The target was a DUF190 domain-containing protein from Acidimicrobiales.

Target sequence: MDEIATKVSIFFSEDDRLHHHSLHEAVLNRAKDYGVTGATVWRGIEGFGRSGHVRTSRFPDANTGLPLVVELIDSPERMEDFLMTIGDLAHGFLVTKEEVRVTRIQIPAS

Starting minibinder sequence: MKRRFRVTVVVFRRNDPGKPRITYEPTLKDLDGDELYSADPEDIADIAAELGTSPEEVARHVAEAVAELLAQPSPEGDGATMHTEIIEIEED

Computed backbone of the complex, before any changes:
């Protein structure tokens, strides 16, 4: 059975911090506590954001600060509610939203 | 001289009476600088060092703000509530 959900992507970098902690980890922990349906952190090999500074993995000593995307999935109403809870952490970051269909692969009973 | 921080507490209430509400760890935004802190003891110590005061003094201000924020009435039902307050702490 397919369900309609909202997929959200929040664009961070490895350099985005909650002082001693990674900002993306703080968001992921709140997502886990909230109980969102799914959450994944992706690391980009190259990109730029609000700073305009290109971040790349092509040189080993430049590996710090790579682009990160926190991807979240839940029902549309729950996702809007969750996004309001992370305003203190994610203020000013780029967020994209998509409508997606979600299903679960099932093994037939034997 | 005083340094200003925005203290934020987020409370998540559940519409399941068998499950506890969740209070997320407070965050502190340094409004005169550019740093976002947690309320972990290490972060409190770093704030205290930056201000030239004791960790105990910083912790006292934060604890007072959090207590006031948590004492505010919550809406009925489940959902998230964000409480915020600006505090001032003496800078040496």
């Amino acid at each position: 059975m397919d369900e309609i959900a909202t997929k959200v992507s929040i664009f961070f970098s490895e350099d985005d911090r909650l002082h001693h902690h990674s900002l993306h980890e703080a968001v992921l922990n709140r997502a886990k506590d909230y109980g969102v349906t799914g959450a994944t952190v992706w690391r980009g090999i190259e990109g730029f954001g609000r700073s305009g500074h290109v971040r790349t993995s092509r040189f080993p000593d430049a590996n710090t600060g790579l682009p990160l995307v926190v991807e979240l999935i839940d029902s549309p109403e729950r996702m809007e509610d969750f996004l309001m809870t992370i305003g203190d952490l994610a203020h000013g970051f780029l967020v994209t939203k998509e409508e997606v269909r979600v299903t679960r692969i099932q093994i037939p009973a034997s | 001289m005083k340094r200003r921080f925005r203290v934020t507490v987020v409370v998540f209430r559940r519409n399941d009476p068998g499950k506890p509400r969740i209070t997320y760890e407070p965050t502190l935004k340094d409004l005169d600088g550019d740093e976002l802190y947690s309320a972990d003891p290490e972060d409190i110590a770093d704030i205290a060092a930056e201000l030239g005061t004791s960790p105990e003094e910083v912790a006292r201000h934060v604890a007072e703000a959090v207590a006031e924020l948590l004492a505010q009435p919550s809406p009925e039902g489940d959902g998230a509530t964000m409480h915020t307050e600006i505090i001032e702490i003496e800078e040496d």

All structures and effects of sequence changes described here were computed, not measured.

The first mutant carried E25Y, and its predicted binding outlook was positive. On the binder's second strand, E25 had only grazed target R30. The tyrosine packed against target R30 and D33 and hydrogen-bonded to D33, probably because its ring could lie along the helix while its hydroxyl reached the carboxylate. E25Y entered the working design.

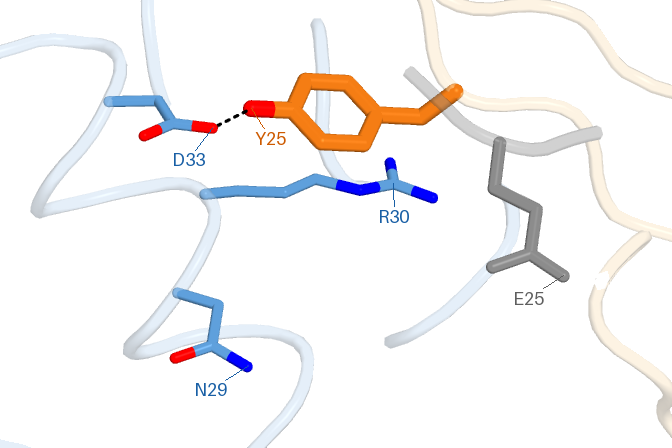
E25Y is shown near target N29, R30 and D33, with the old side chain gray, the new one orange and target residues blue. Here and below, any dashes link polar atoms that lie close in one sampled model; the text goes by what most predictions agree on, which may be fewer bonds.

Modelled with the target, the D43E/M82E mutant appeared to be a much weaker binder. D43, on the binder's first helix, had packed against target H19, and M82, on its fourth strand, against target T85 and G87. No reliable complex was predicted, so the effect of lengthening one acid could not be separated from that of charging a nonpolar contact. Both edits were dropped.

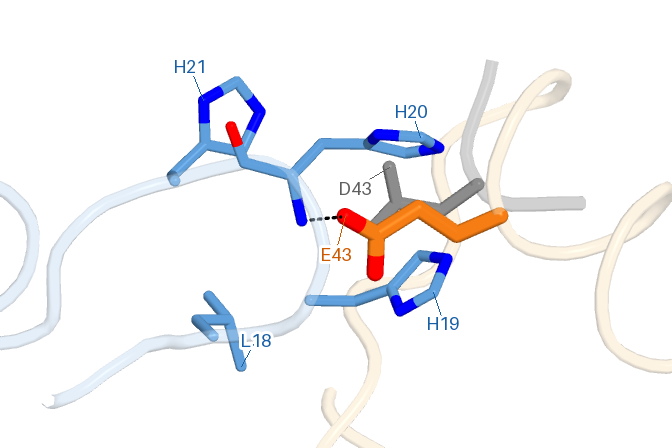
D43E is shown with target L18, H19, H20 and H21.

The binder bearing Y37H was predicted to hold the target less well than the working design. Y37, on the third strand, had rested against target H19, and the mutant could not be placed with confidence. Histidine's smaller, more polar ring may have been a poorer packing partner. Y37 was retained.

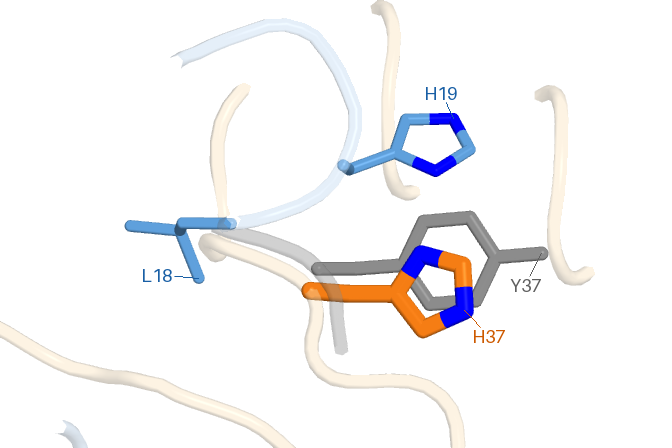
Y37H is shown with target L18 and H19.

For L36E with Y37R, the computed verdict was a large loss. On the third strand, binder L36 had packed on target L18 and shared a backbone hydrogen bond with target H19, against which Y37 lay. The mutant's binding mode was uncertain. Charged side chains plausibly suited these packing roles poorly, although neither edit could be blamed individually. Neither was kept.

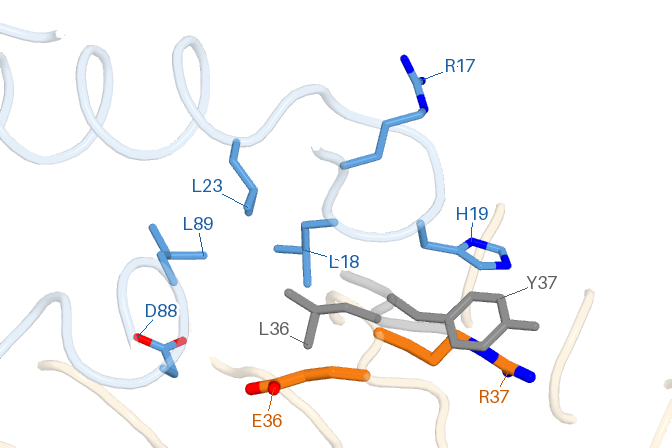
L36E and Y37R are shown with target residues including L18, H19 and L89.

E35I with L36W had a negative predicted outlook. Binder E35, also on the third strand, had packed and hydrogen-bonded with target H19, while L36 lay on target L18. Isoleucine cannot make a side-chain hydrogen bond, and tryptophan may have been too bulky, but no dependable structure was available to test either idea. The working design was unchanged.

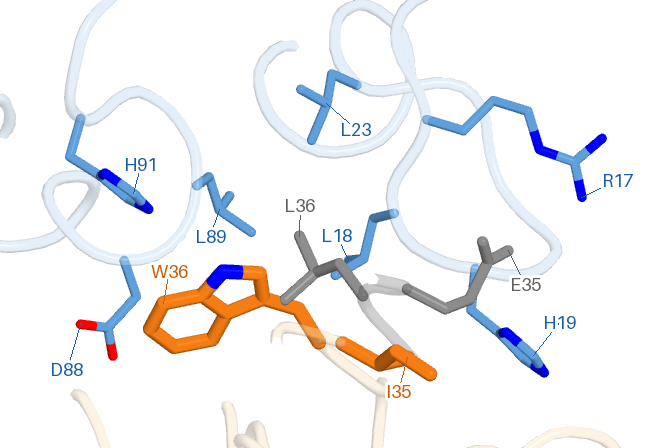
E35I and L36W are shown with target residues including L18, H19, L23 and L89.

In the modelled complex, the G79K/M82H mutant seemed no different as a binder. Loop position 79 only brushed target D81 as either glycine or lysine. Binder H82 gave up methionine's packing on target T85 and G87 and made only glancing contact with M84, suggesting that this packing contributed little. The edits were not adopted.

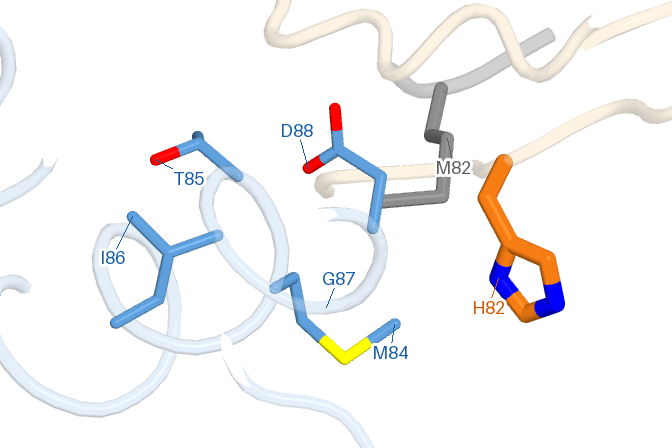
M82H is shown with target M84, T85, G87 and neighboring residues.

With R21A and A80S, the binder was predicted to grip the target far better. Both positions lay in binder loops, and position 21 had no persistent target contact before or after. A80 had skimmed target D81 and T85, whereas the serine hydrogen-bonded to D81. Elsewhere, binder E35 stopped packing on target H19. A small hydroxyl beside a carboxylate offered a plausible explanation, but an indirect contribution from R21A could not be excluded. Both edits joined the working design.

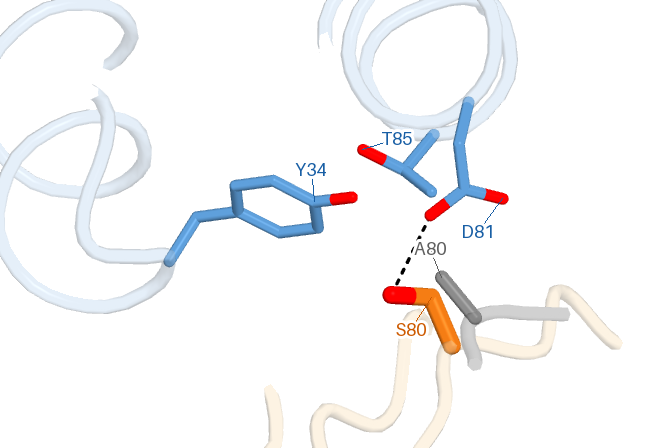
A80S is shown with target Y34, D81 and T85.

F12L was evaluated next and gave a predicted loss. From the binder's first strand, F12 had spanned target R30, D33, Y34 and T85, whereas leucine packed only on Y34. A broad aromatic ring probably filled this site between helices better than a smaller, branched side chain. F12 stayed.

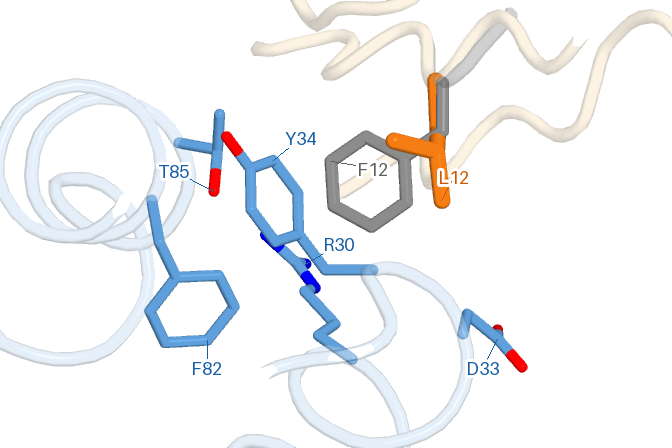
F12L is shown with target R30, D33, Y34, F82 and T85.

The computed outlook for L36P with E42D was strongly negative. Binder P36 kept the contact with target L18 and the backbone hydrogen bond with H19, but lost leucine's packing on L89. On the first helix, binder D42 still lay against target H20 without the glutamate's hydrogen bond. Shorter reach at either position, or proline's strain on a strand, could have been responsible. Both edits were discarded.

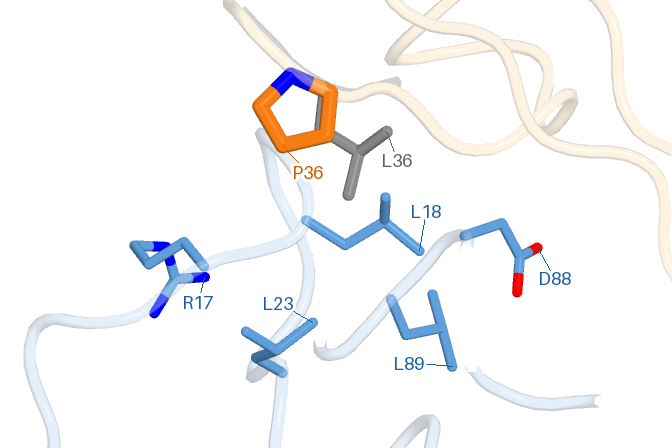
L36P is shown with target residues including L18, L23 and L89.

The T27S mutant, as modelled, was a much weaker binder. This second-strand position hydrogen-bonded to target D88 with either residue. Elsewhere, binder F12 lost its packing on target R30 and D33, and binder R14 lost a hydrogen bond to the backbone of target Y34, while S80 gained a backbone hydrogen bond to target D81. Threonine's methyl group may have steadied the strand, though the local contacts did not explain so large an effect. T27 was kept.

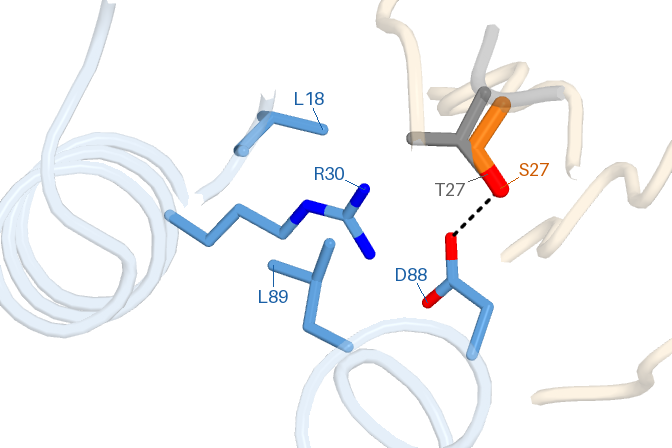
T27S is shown with target L18, R30, D88 and L89.

The binder carrying E42N and D46S was expected to adhere far less well than the working design. Both first-helix positions lost their hydrogen bonds to target H20, although N42 still packed on it and S46 still packed and hydrogen-bonded with target H19. Binder F12 also slipped off target R30 and D33. The histidine pair seemed to prefer acidic partners with enough reach, but the edits were not tested separately. Neither was carried forward.

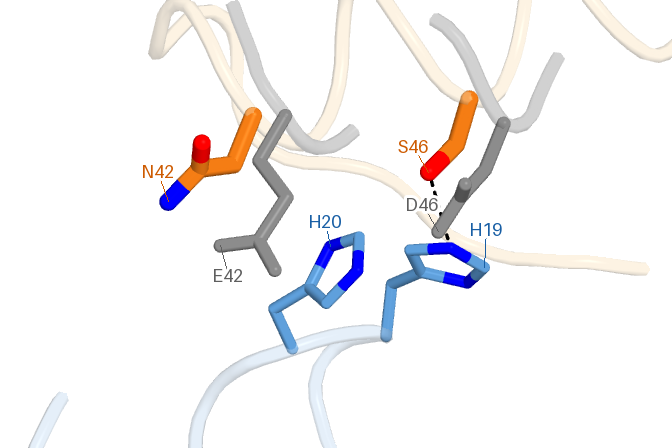
E42N and D46S are shown with target H19 and H20.

For T8L with D43E, the predicted verdict was a large loss. T8, on the binder's first strand, had packed on target D88, and D43 on target H19. No trustworthy arrangement of the complex emerged. D43E had now appeared in two much weaker predictions, which made it suspect, but placing a larger nonpolar residue beside D88 could also have been costly. The working design stood.

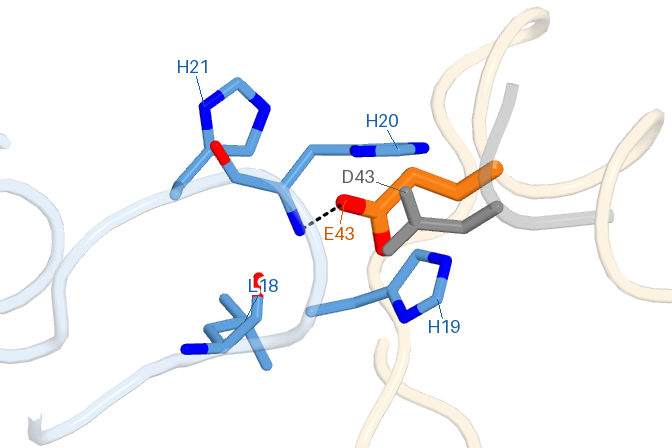
D43E is shown beside target L18, H19, H20 and H21.

V11S had a favorable predicted outlook. This first-strand position made no lasting target contact as valine or serine, so the effect was presumably indirect. In the following binder loop, R14 gained a salt bridge and N15 a backbone hydrogen bond, both with target D33, and binder M82 gained packing on target M84. The binder lost F12's packing on target R30, R14's hydrogen bond to the Y34 backbone and D40's to H21. A small shift of strand and loop toward D33 may have outweighed these losses. V11S was added to the working design.

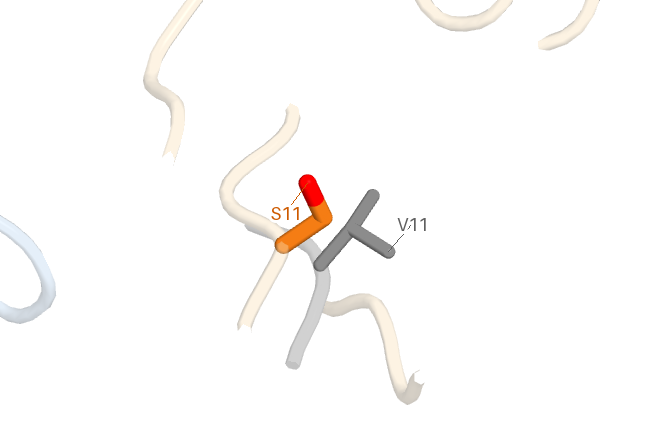
V11S is shown, with no target residue close enough to be drawn.

Modelled in complex, the F12Y/K29Y mutant appeared to bind about as well as the working design. Binder Y12 kept the packing on target Y34 and T85 and traded packing on D33 for hydrogen bonds to its side chain and backbone. Position 29, on the second strand, formed no stable target contact either way. Binder S80 engaged target D81 more closely, but N15 lost its bond to target D33 and E42 its packing on H20. These changes seemingly cancelled, and the edits were set aside.

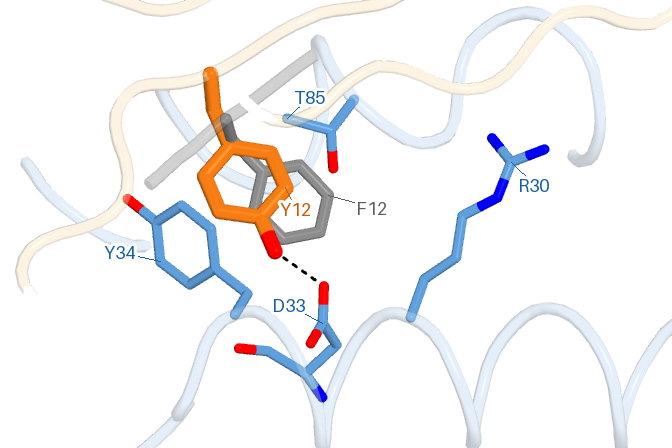
F12Y is shown with target R30, D33, Y34 and T85.

Bearing F12L, now alongside V11S, the binder was predicted to hold the target less well. This time leucine reached target D33, Y34 and T85, as phenylalanine did. However, binder R14 and N15 lost their bonds to target D33 and Y25 left R30, while binder I22 and Y24 picked up contacts with D33, and Y24 with R30. The ring at position 12 therefore seemed to help seat its neighbors as well as fill space. The edit was rejected.

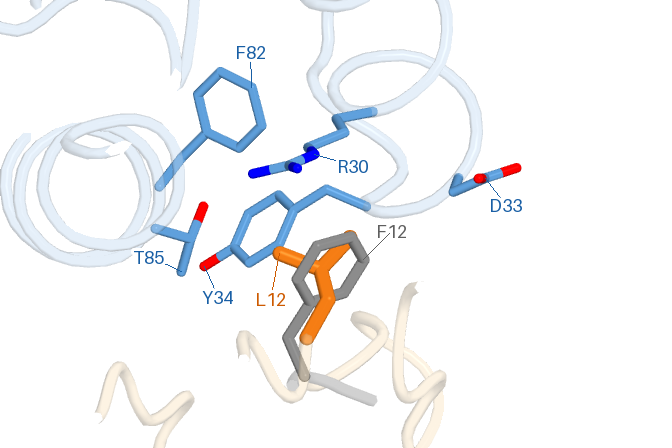
F12L in the V11S background is shown with target R30, D33, Y34, F82 and T85.

F12Y alone received a neutral computed verdict. The tyrosine packed on target R30, Y34, F82 and T85 and hydrogen-bonded to T85, but no longer lay on D33. Binder Y25 gained a hydrogen bond to the target N29 backbone and D40 one to H21, while N15 lost its bond to D33 and binder M82 shifted from target M84 and G87 to T85. The hydroxyl appeared to be accommodated without net benefit, and F12 remained.

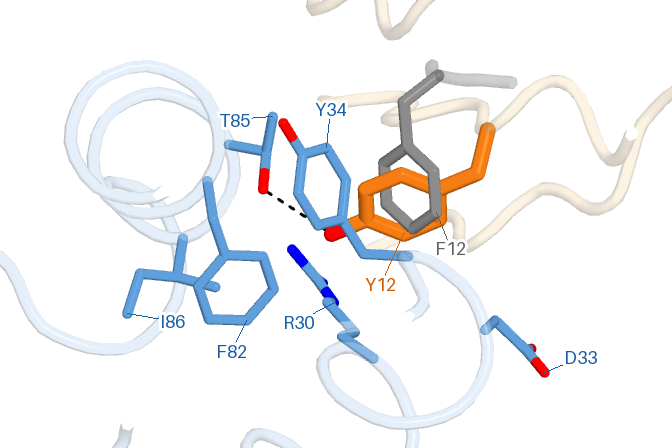
F12Y is shown with target residues including R30, Y34, F82 and T85.

The predicted outlook for L36T was unfavorable. Binder T36 preserved the packing on target L18 and the backbone bond with H19 but, like proline, failed to reach L89. Binder R14 and N15 lost their bonds to target D33 and M82 its contact with G87, although F12 regained target R30 and D40 bonded to H21. This isolated edit suggested that leucine's length and nonpolar character were needed to bridge the two target leucines. L36 was retained.

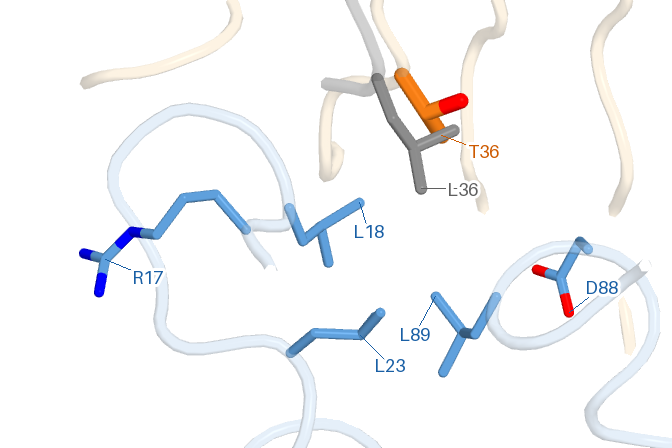
L36T is shown with target residues including L18, L23 and L89.

The modelled V10P mutant seemed a far weaker binder. V10, on the first strand, had packed on target T85, whereas proline made only faint contact with R30, T85 and D88. Binder F12, R14 and N15 all lost interactions with target D33, while Y24 gained contacts with R30 and D33. Lacking a backbone amide hydrogen, proline probably distorted the strand leading to those residues. It was not kept.

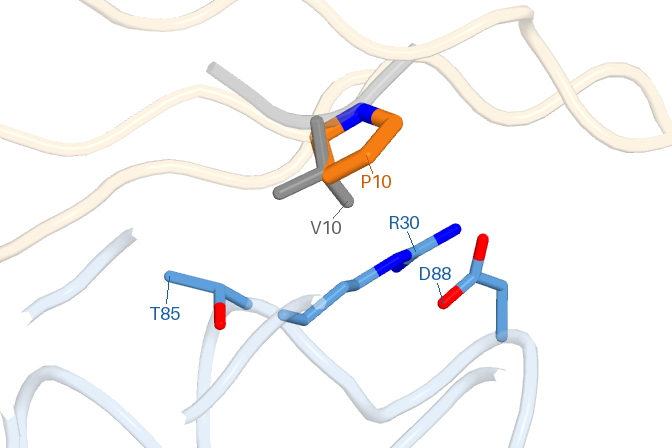
V10P is shown with target R30, T85 and D88.

With F12Y and E64A, the binder was predicted to hold the target about as well as the working design. Binder Y12 added packing on target R30 and F82 and a hydrogen bond to T85. Position 64, on the second helix, had no steady contact before or after. Binder D40 gained a hydrogen bond to target H21, but N15 lost its bond to D33, S80 its bond to D81 and M82 its packing on M84. The exchange again appeared even, and neither edit was adopted.

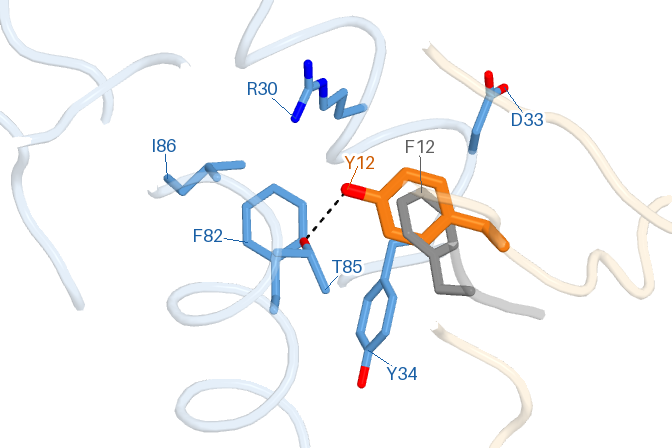
F12Y is shown with target residues including R30, D33, Y34, F82 and T85.

The best design overall combined V11S, R21A, E25Y and A80S. It had a confidently modelled interface and was predicted to bind far better than the starting design.

Final sequence: MKRRFRVTVVSFRRNDPGKPAITYYPTLKDLDGDELYSADPEDIADIAAELGTSPEEVARHVAEAVAELLAQPSPEGDGSTMHTEIIEIEED

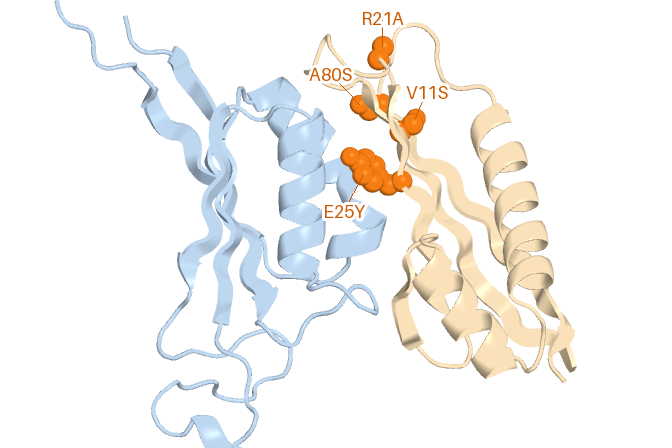
The whole final complex is shown with the target pale blue, the binder pale orange and the side chains that differ from the start as orange spheres.

Along the target's helices, the predictions favored an aromatic residue at binder position 12, phenylalanine or tyrosine equally, against target Y34 and T85. They also favored tyrosine at 25 against target R30 and D33, valine rather than proline at 10 against T85, and threonine rather than serine at 27 against D88, on which binder T8 also packed. Serine at 11 helped without a target contact of its own, possibly by letting binder R14 pair with target D33. Serine at 80, facing target D81, was favored in combination with alanine at 21.

At the target's histidine-rich loop, the predictions favored leucine at binder position 36, bridging target L18 and L89 with its backbone bonded to H19, and tyrosine at 37 against H19. They also favored keeping the binder's acidic E35, E42, D43 and D46 around target H19 and H20, although these were only changed alongside other edits. The changes to avoid, by prediction, were smaller side chains at 12, 27, 36 and 37, proline in the contacting strands, and, less certainly, charge or extra bulk at 36 and shorter or neutral replacements for the acids facing the histidines.